Scientist: What is the target?

Colleague: It is a DUF493 domain-containing protein from an unclassified Lentisphaerota bacterium, possibly just one domain of it. The site spans several strands and the helices and loops beside them.

Scientist: Here is the target sequence: MDSELMQFPVQWHGRLLMHAEAADVEAAVKRIYIVLGLVDGATITPGRKSSSARYVTWQVSAVVPDLATLRQLFTMLESLPGLKMLI

And this is the starting binder, a nanobody: QVQLVESGGGLVQAGGSLRLSCAVSGRTFSIRNMGWFRQAPGKEREFVAGINLRNGKTYVADSAKGRFTISRDNAKNSVYLQMDSLKPEDTALYYCAAMVLRVDVEVQTVSLDEYWGQGTQVTVSS

Co-folded model of the target and the binder:
């Protein structure tokens, strides 16, 4: 969906399905927030590990000021080492 | 609105192969990611494989690495799971999932909605 239908800022909510061995997920996401200027209102909440300890789901949220920033946020999150899916 | 239809499940002997298909219909242009998950009786649903439809990157669970391959057919809005070297431990109900971008303009939120198929049974005999 393009920005012609959206009013910014928007609240984005998502979940990161991460490989269990992914290191320092919280710090990596916080660095992304800092780089994109999203520190006010941005969160990452520790997730539940699977019973097999193969993956962990993290909850993430941020207030995003414009479409370019939203697109870059998705790109940077999808490039995290250990990401299996943005859900 | 998105609908998912899985097919290709069945009974196969250990060492064999199956190809699962997930056909997607409806407003498919909003789908960002698709994946396969599986659930064996008494176990939690677990990730098997995923594909980012924007950039084509694929991901495979450690238990399936080297044996399973996820792919897509852009023309048919379909995603496939090729399963080779099947083991009895792969016996499960396999679900296709699609993660669809949702924009709620009234509350100014963006999120991903999950859509799931009914599942297709894969049974691997020893």

Colleague: Numbering runs sequentially along each chain, without an antibody scheme. All structures and binding outcomes here are computed predictions, not measurements. At the start, the binder's CDR3 pairs backbone to backbone with the target's Gln11 and His13, while CDR1, CDR2 and the framework cover target residues 83 to 86 and their surroundings. Each variant is compared with the template, the best design so far.

Scientist: What happens with Tyr59Leu and Ser111Asp in the binder?

Colleague: Together they give a large predicted loss. Tyr59 in CDR2 rests against the target's Leu83 and Lys84, and Ser111 in CDR3 grazes its His13. The variant has no reliable docking, and neither mutation can be singled out.

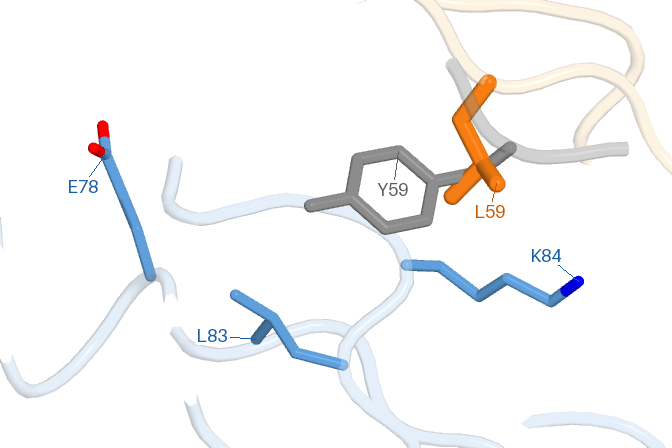
Tyr59Leu near the target's Glu78, Leu83 and Lys84, with the old side chain gray, the new one orange and target residues blue. The close-ups each come from a single predicted structure, whose polar contacts are dashed; the text counts only contacts that most of the models share.

Scientist: And Gln108Lys in CDR3?

Colleague: It ranks about the same. Lysine gives up glutamine's hydrogen bonds to the backbone of target Gln7 and Pro9, and its contact with Val10. The backbone pairing with Gln11 survives and may be what matters here.

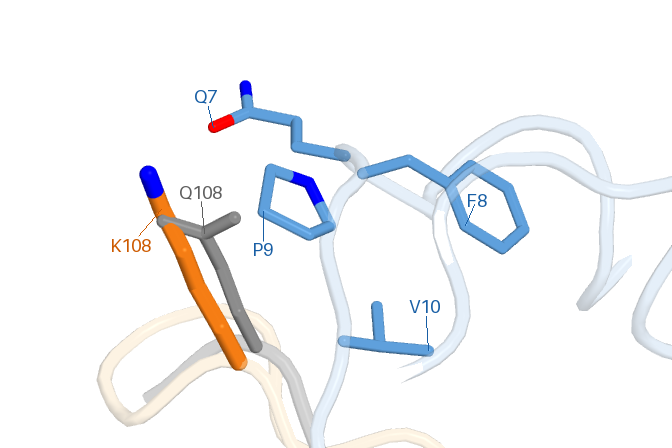
Gln108Lys beside target residues Gln7 to Val10.

Scientist: What about Met99Ala, also in CDR3?

Colleague: That ranks worse. Methionine lies against the target's Met85 and Ile87, whereas alanine reaches only Ile87. The binder's Phe37 picks up target Leu17, but apparently cannot make up for the lost nonpolar packing.

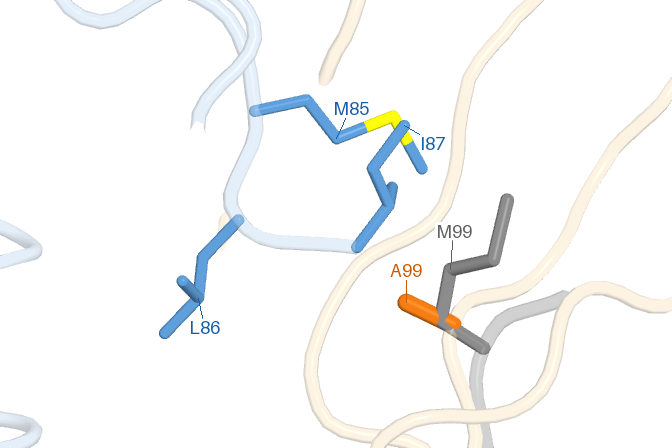
Met99Ala with the target's Met85, Leu86 and Ile87.

Scientist: How do Asn52Ala and Ser111Ile fare together?

Colleague: They come out far behind in the prediction, with no dependable pose. Alanine cannot make the hydrogen bond from Asn52 in CDR2 to target Glu78, and isoleucine adds bulk near target His13. Either could be responsible.

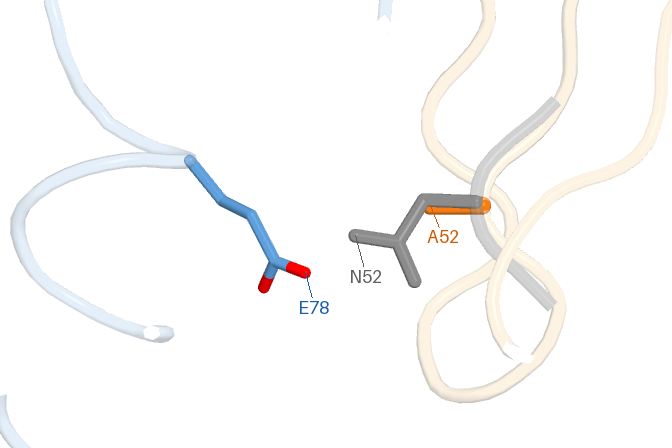
Asn52Ala, laid onto the template's pose, near the target's Glu78.

Scientist: What does Leu112Val do in CDR3?

Colleague: The prediction is essentially unchanged. Leucine touches the target's Leu86 and Ile87, and the shorter valine keeps only Ile87. The binder's Arg32 trades target Phe74 and Glu78 for Leu86, perhaps compensating, and its Thr109 loses target Gln11.

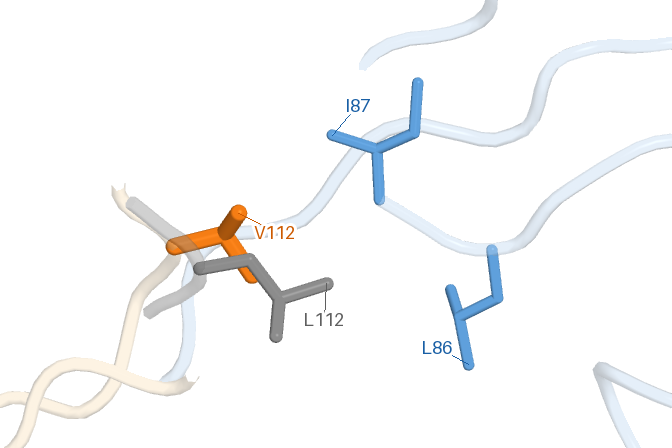
Leu112Val beside the target's Leu86 and Ile87.

Scientist: And Asn33Ile with Val103Ser?

Colleague: The pair is computed to be strongly unfavorable, and its placement is uncertain. Asn33 in CDR1 contacts target Met85 and hydrogen-bonds to the Leu86 backbone, while Val103 in CDR3 touches target Met6. The mutations remove a polar anchor and a nonpolar contact at once, so their effects cannot be separated.

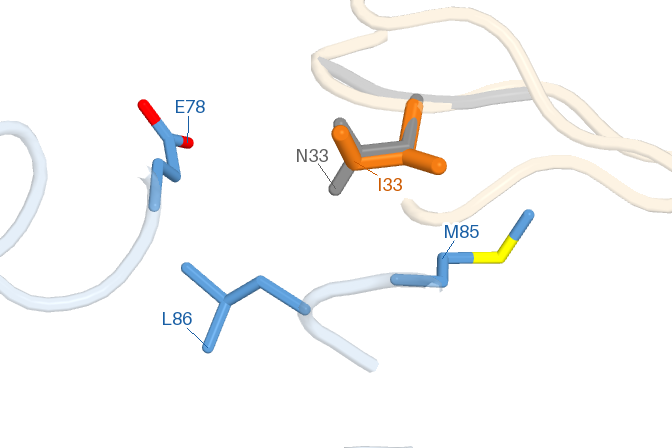
Asn33Ile, laid onto the template's pose, with the target's Glu78, Met85 and Leu86.

Scientist: What about Tyr59Phe with Leu101Met?

Colleague: This variant ranks far worse. Phenylalanine keeps the contacts with target Leu83 and Lys84, but methionine in CDR3 only brushes target Phe74, where leucine sits snugly. The binder also gains contacts, Phe37 with Leu17 and Val60 with Lys84. Looser packing at Phe74 may explain the loss, though the missing tyrosine hydroxyl could contribute.

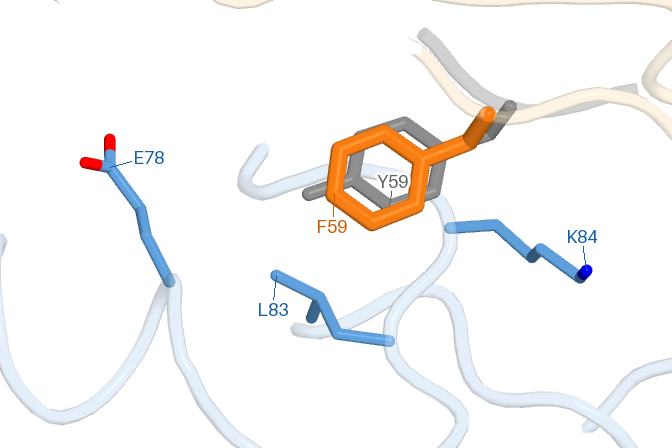
Tyr59Phe near the target's Glu78, Leu83 and Lys84.

Scientist: Does Arg54Asn in CDR2 change anything?

Colleague: It comes out level in the prediction. Neither side chain makes a lasting contact with the target.

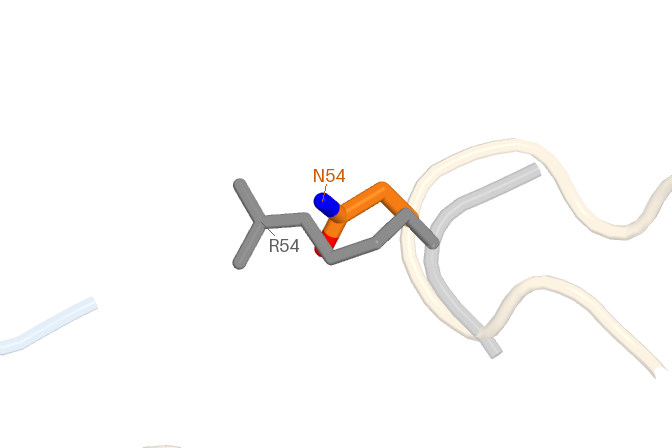
Arg54Asn, with no target residue close enough to draw.

Scientist: And Arg32Gly in CDR1?

Colleague: A much weaker binder is expected, with no settled pose. Arginine lies against target Phe74 and forms a salt bridge with Glu78. Since Leu112Val tolerates losing those contacts, the cause may be removing the whole side chain, or glycine loosening the loop.

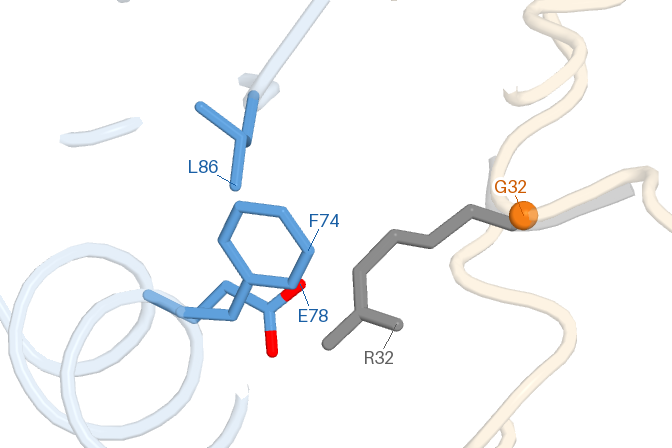
Arg32Gly with the target's Phe74, Glu78 and Leu86.

Scientist: What about Ser111Arg alone?

Colleague: It brings a large predicted loss, again without reliable docking. Serine's light touch on target His13 explains little. Aspartate, isoleucine and arginine here all accompany large losses, suggesting a need for a small residue, although only arginine appears alone.

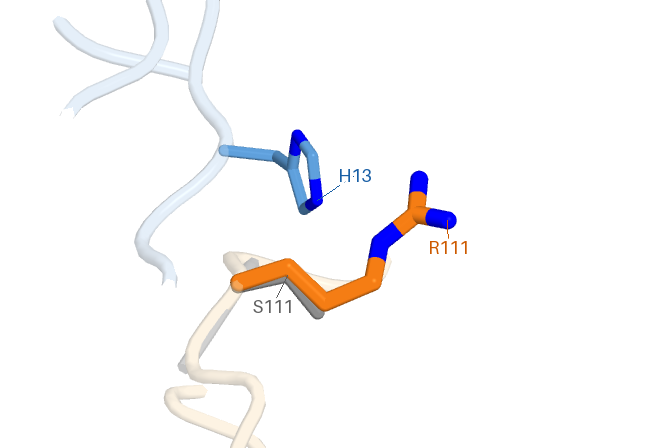
Ser111Arg next to the target's His13.

Scientist: How does Val105Asp in CDR3 fare?

Colleague: It ranks far worse and cannot be placed with confidence. Valine only skims target Leu5, so lost contact hardly accounts for that. A charge may suit this nonpolar spot poorly, or disturb the loop.

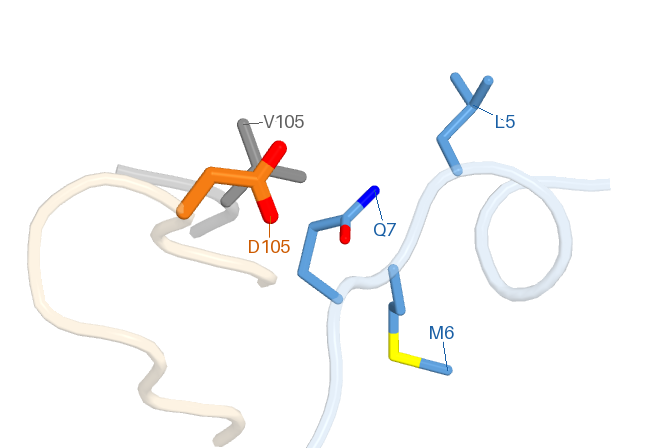
Val105Asp near the target's Leu5, Met6 and Gln7.

Scientist: And Thr109Ser in CDR3?

Colleague: There is no real predicted change. Serine still touches target Gln11, so the methyl group seems dispensable. Framework Glu44 gains a hydrogen bond to target Ser51, without evident benefit.

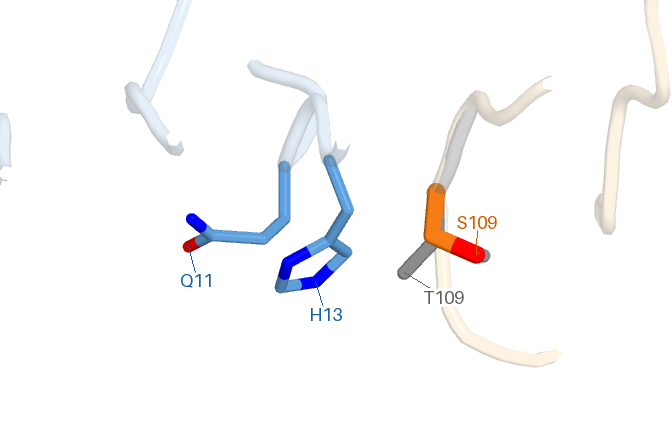
Thr109Ser with the target's Gln11 and His13.

Scientist: What do Lys57Tyr and Val103Leu do together?

Colleague: They come out behind in the prediction. Leucine keeps target Met6 and adds Met1, while tyrosine in CDR2 loses lysine's faint contact with target Glu78. Removing a positive charge near that glutamate might cost something, but the contacts do not settle it.

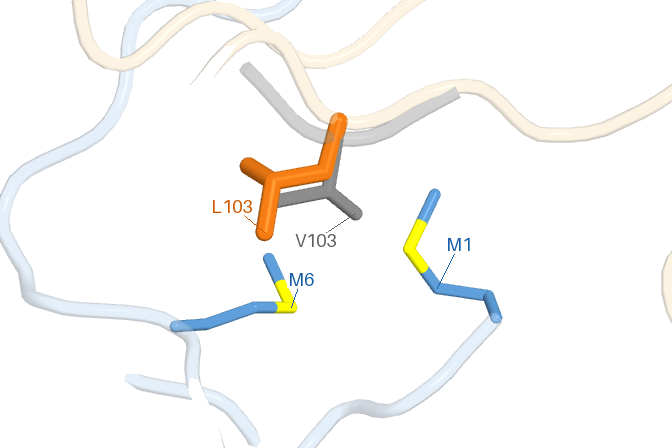
Val103Leu beside the target's Met1 and Met6.

Scientist: What about Tyr59Asp?

Colleague: That is a predicted gain, and it becomes the template. Aspartate gives up target Leu83, but stays against Lys84 and forms a salt bridge with it. The binder's Ser111 also settles against target His13. Charge pairing, which tyrosine, leucine and phenylalanine cannot offer, probably explains the benefit.

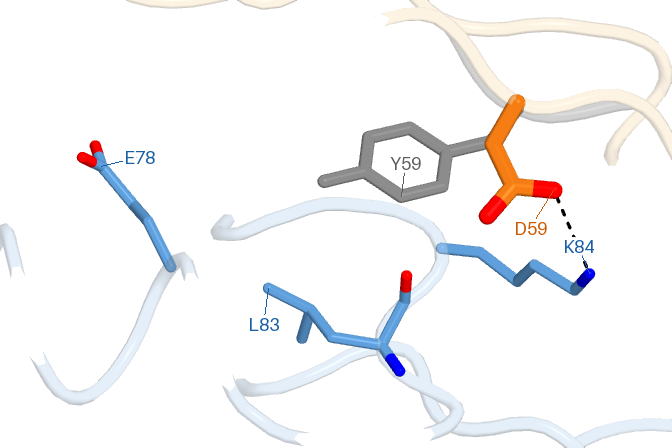
Tyr59Asp with the target's Glu78, Leu83 and Lys84.

Scientist: On that template, what does Gly35Glu in CDR1 do?

Colleague: It is computed to be highly unfavorable, leaving no trustworthy pose. Glycine sits just within reach of target Met85, so glutamate probably pushes bulk and charge into a tight, nonpolar space.

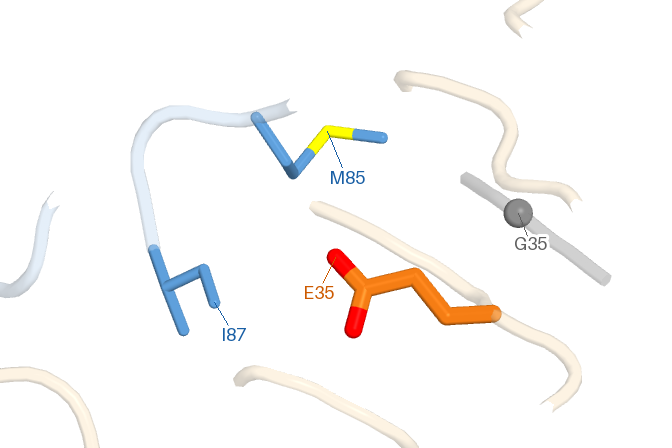
Gly35Glu near the target's Met85 and Ile87.

Scientist: And Leu101Tyr with Leu112Ile?

Colleague: The variant ranks far worse, and its docking is unresolved. In this template, Leu101 contacts target Met1 and Phe74, and Leu112 contacts target Trp12, Leu86 and Ile87. Valine's earlier tolerance at 112 casts suspicion on the bulky tyrosine, but neither mutation is isolated.

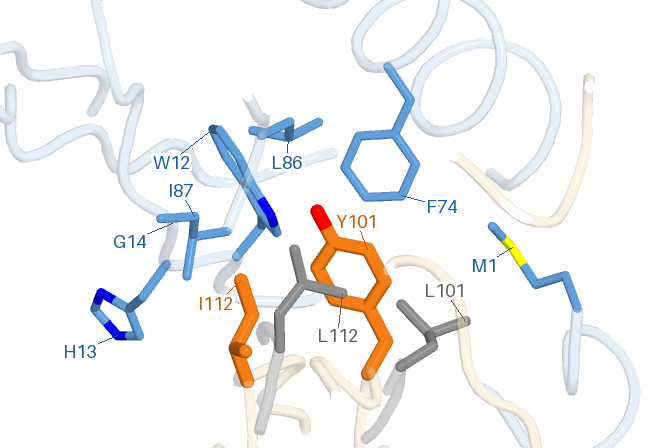
Leu112Ile and Leu101Tyr among target residues including Met1, Trp12, Phe74, Leu86 and Ile87.

Scientist: How does Met99Ala fare with Asp59 present?

Colleague: It is again expected to be a weaker binder. Alanine keeps target Ile87 and loses Met85. The binder's Phe47, Val105 and Glu114 gain contacts, while its Glu44 and Ser111 lose some. The repeat suggests that reaching Met85 from this position matters.

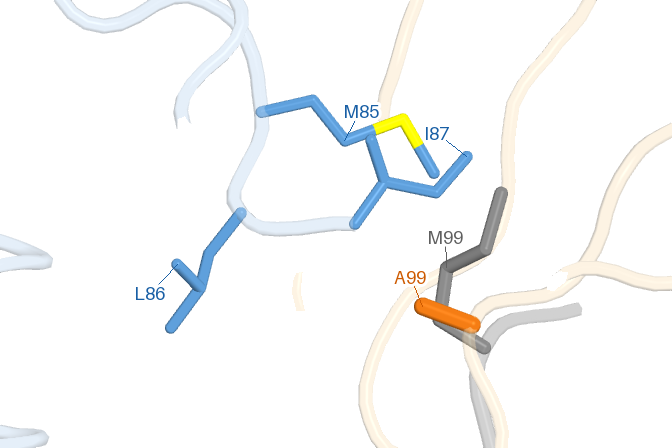
Met99Ala beside the target's Met85, Leu86 and Ile87.

Scientist: What about Phe29Ser with Val103Tyr?

Colleague: They come out ahead in the prediction, and both are carried forward. Position 29 in CDR1 has no lasting target contact either way. Tyrosine keeps target Met6, adds Leu5 and hydrogen-bonds to the Gln7 backbone, while the binder's Ser111 eases away from target His13. A ring with a polar tip plausibly suits this spot, although serine's share is unknown.

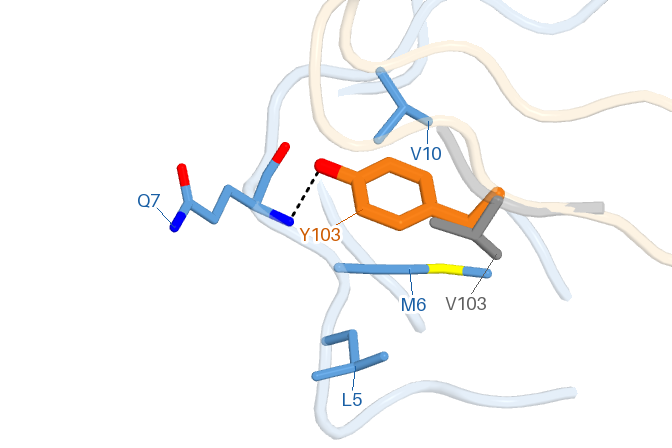
Val103Tyr with the target's Leu5, Met6, Gln7 and Val10.

Scientist: Which design is best overall?

Colleague: The one carrying Phe29Ser, Tyr59Asp and Val103Tyr. It ranks far better than the start, and its interface is predicted with confidence. Its sequence is: QVQLVESGGGLVQAGGSLRLSCAVSGRTSSIRNMGWFRQAPGKEREFVAGINLRNGKTDVADSAKGRFTISRDNAKNSVYLQMDSLKPEDTALYYCAAMVLRYDVEVQTVSLDEYWGQGTQVTVSS

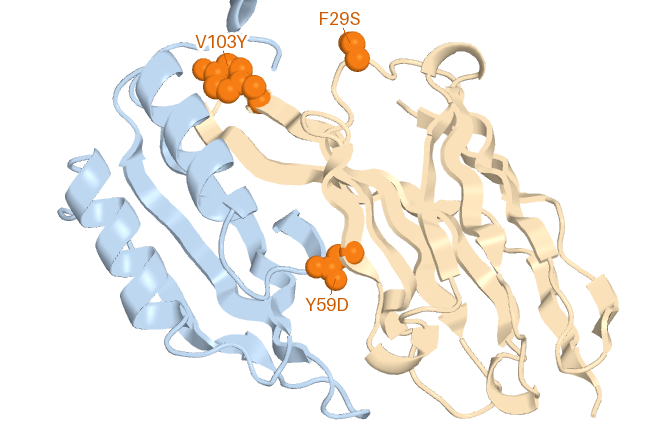
The whole final complex, with the target pale blue, the binder pale orange and side chains that differ from the start as orange spheres.

Scientist: So what does this target want from a binder?

Colleague: The predictions favor CDR3 backbone pairing with the target's Gln11 and His13, surrounded by nonpolar packing: binder Met99 on Met85 and Ile87, Leu101 on Phe74, and leucine or valine at 112 on Ile87. They favor aspartate at binder position 59, facing target Lys84, and Arg32 near target Glu78. Tyr103 against target Leu5 and Met6 looks useful, and polar Asn33 and Asn52 seem worth keeping, though that evidence comes from paired mutations.

Binder positions 54, 108 and 109 tolerate the substitutions tried. The predictions disfavor cutting back the side chain at 32 or 99, placing an acid at 35 or 105, and enlarging Ser111.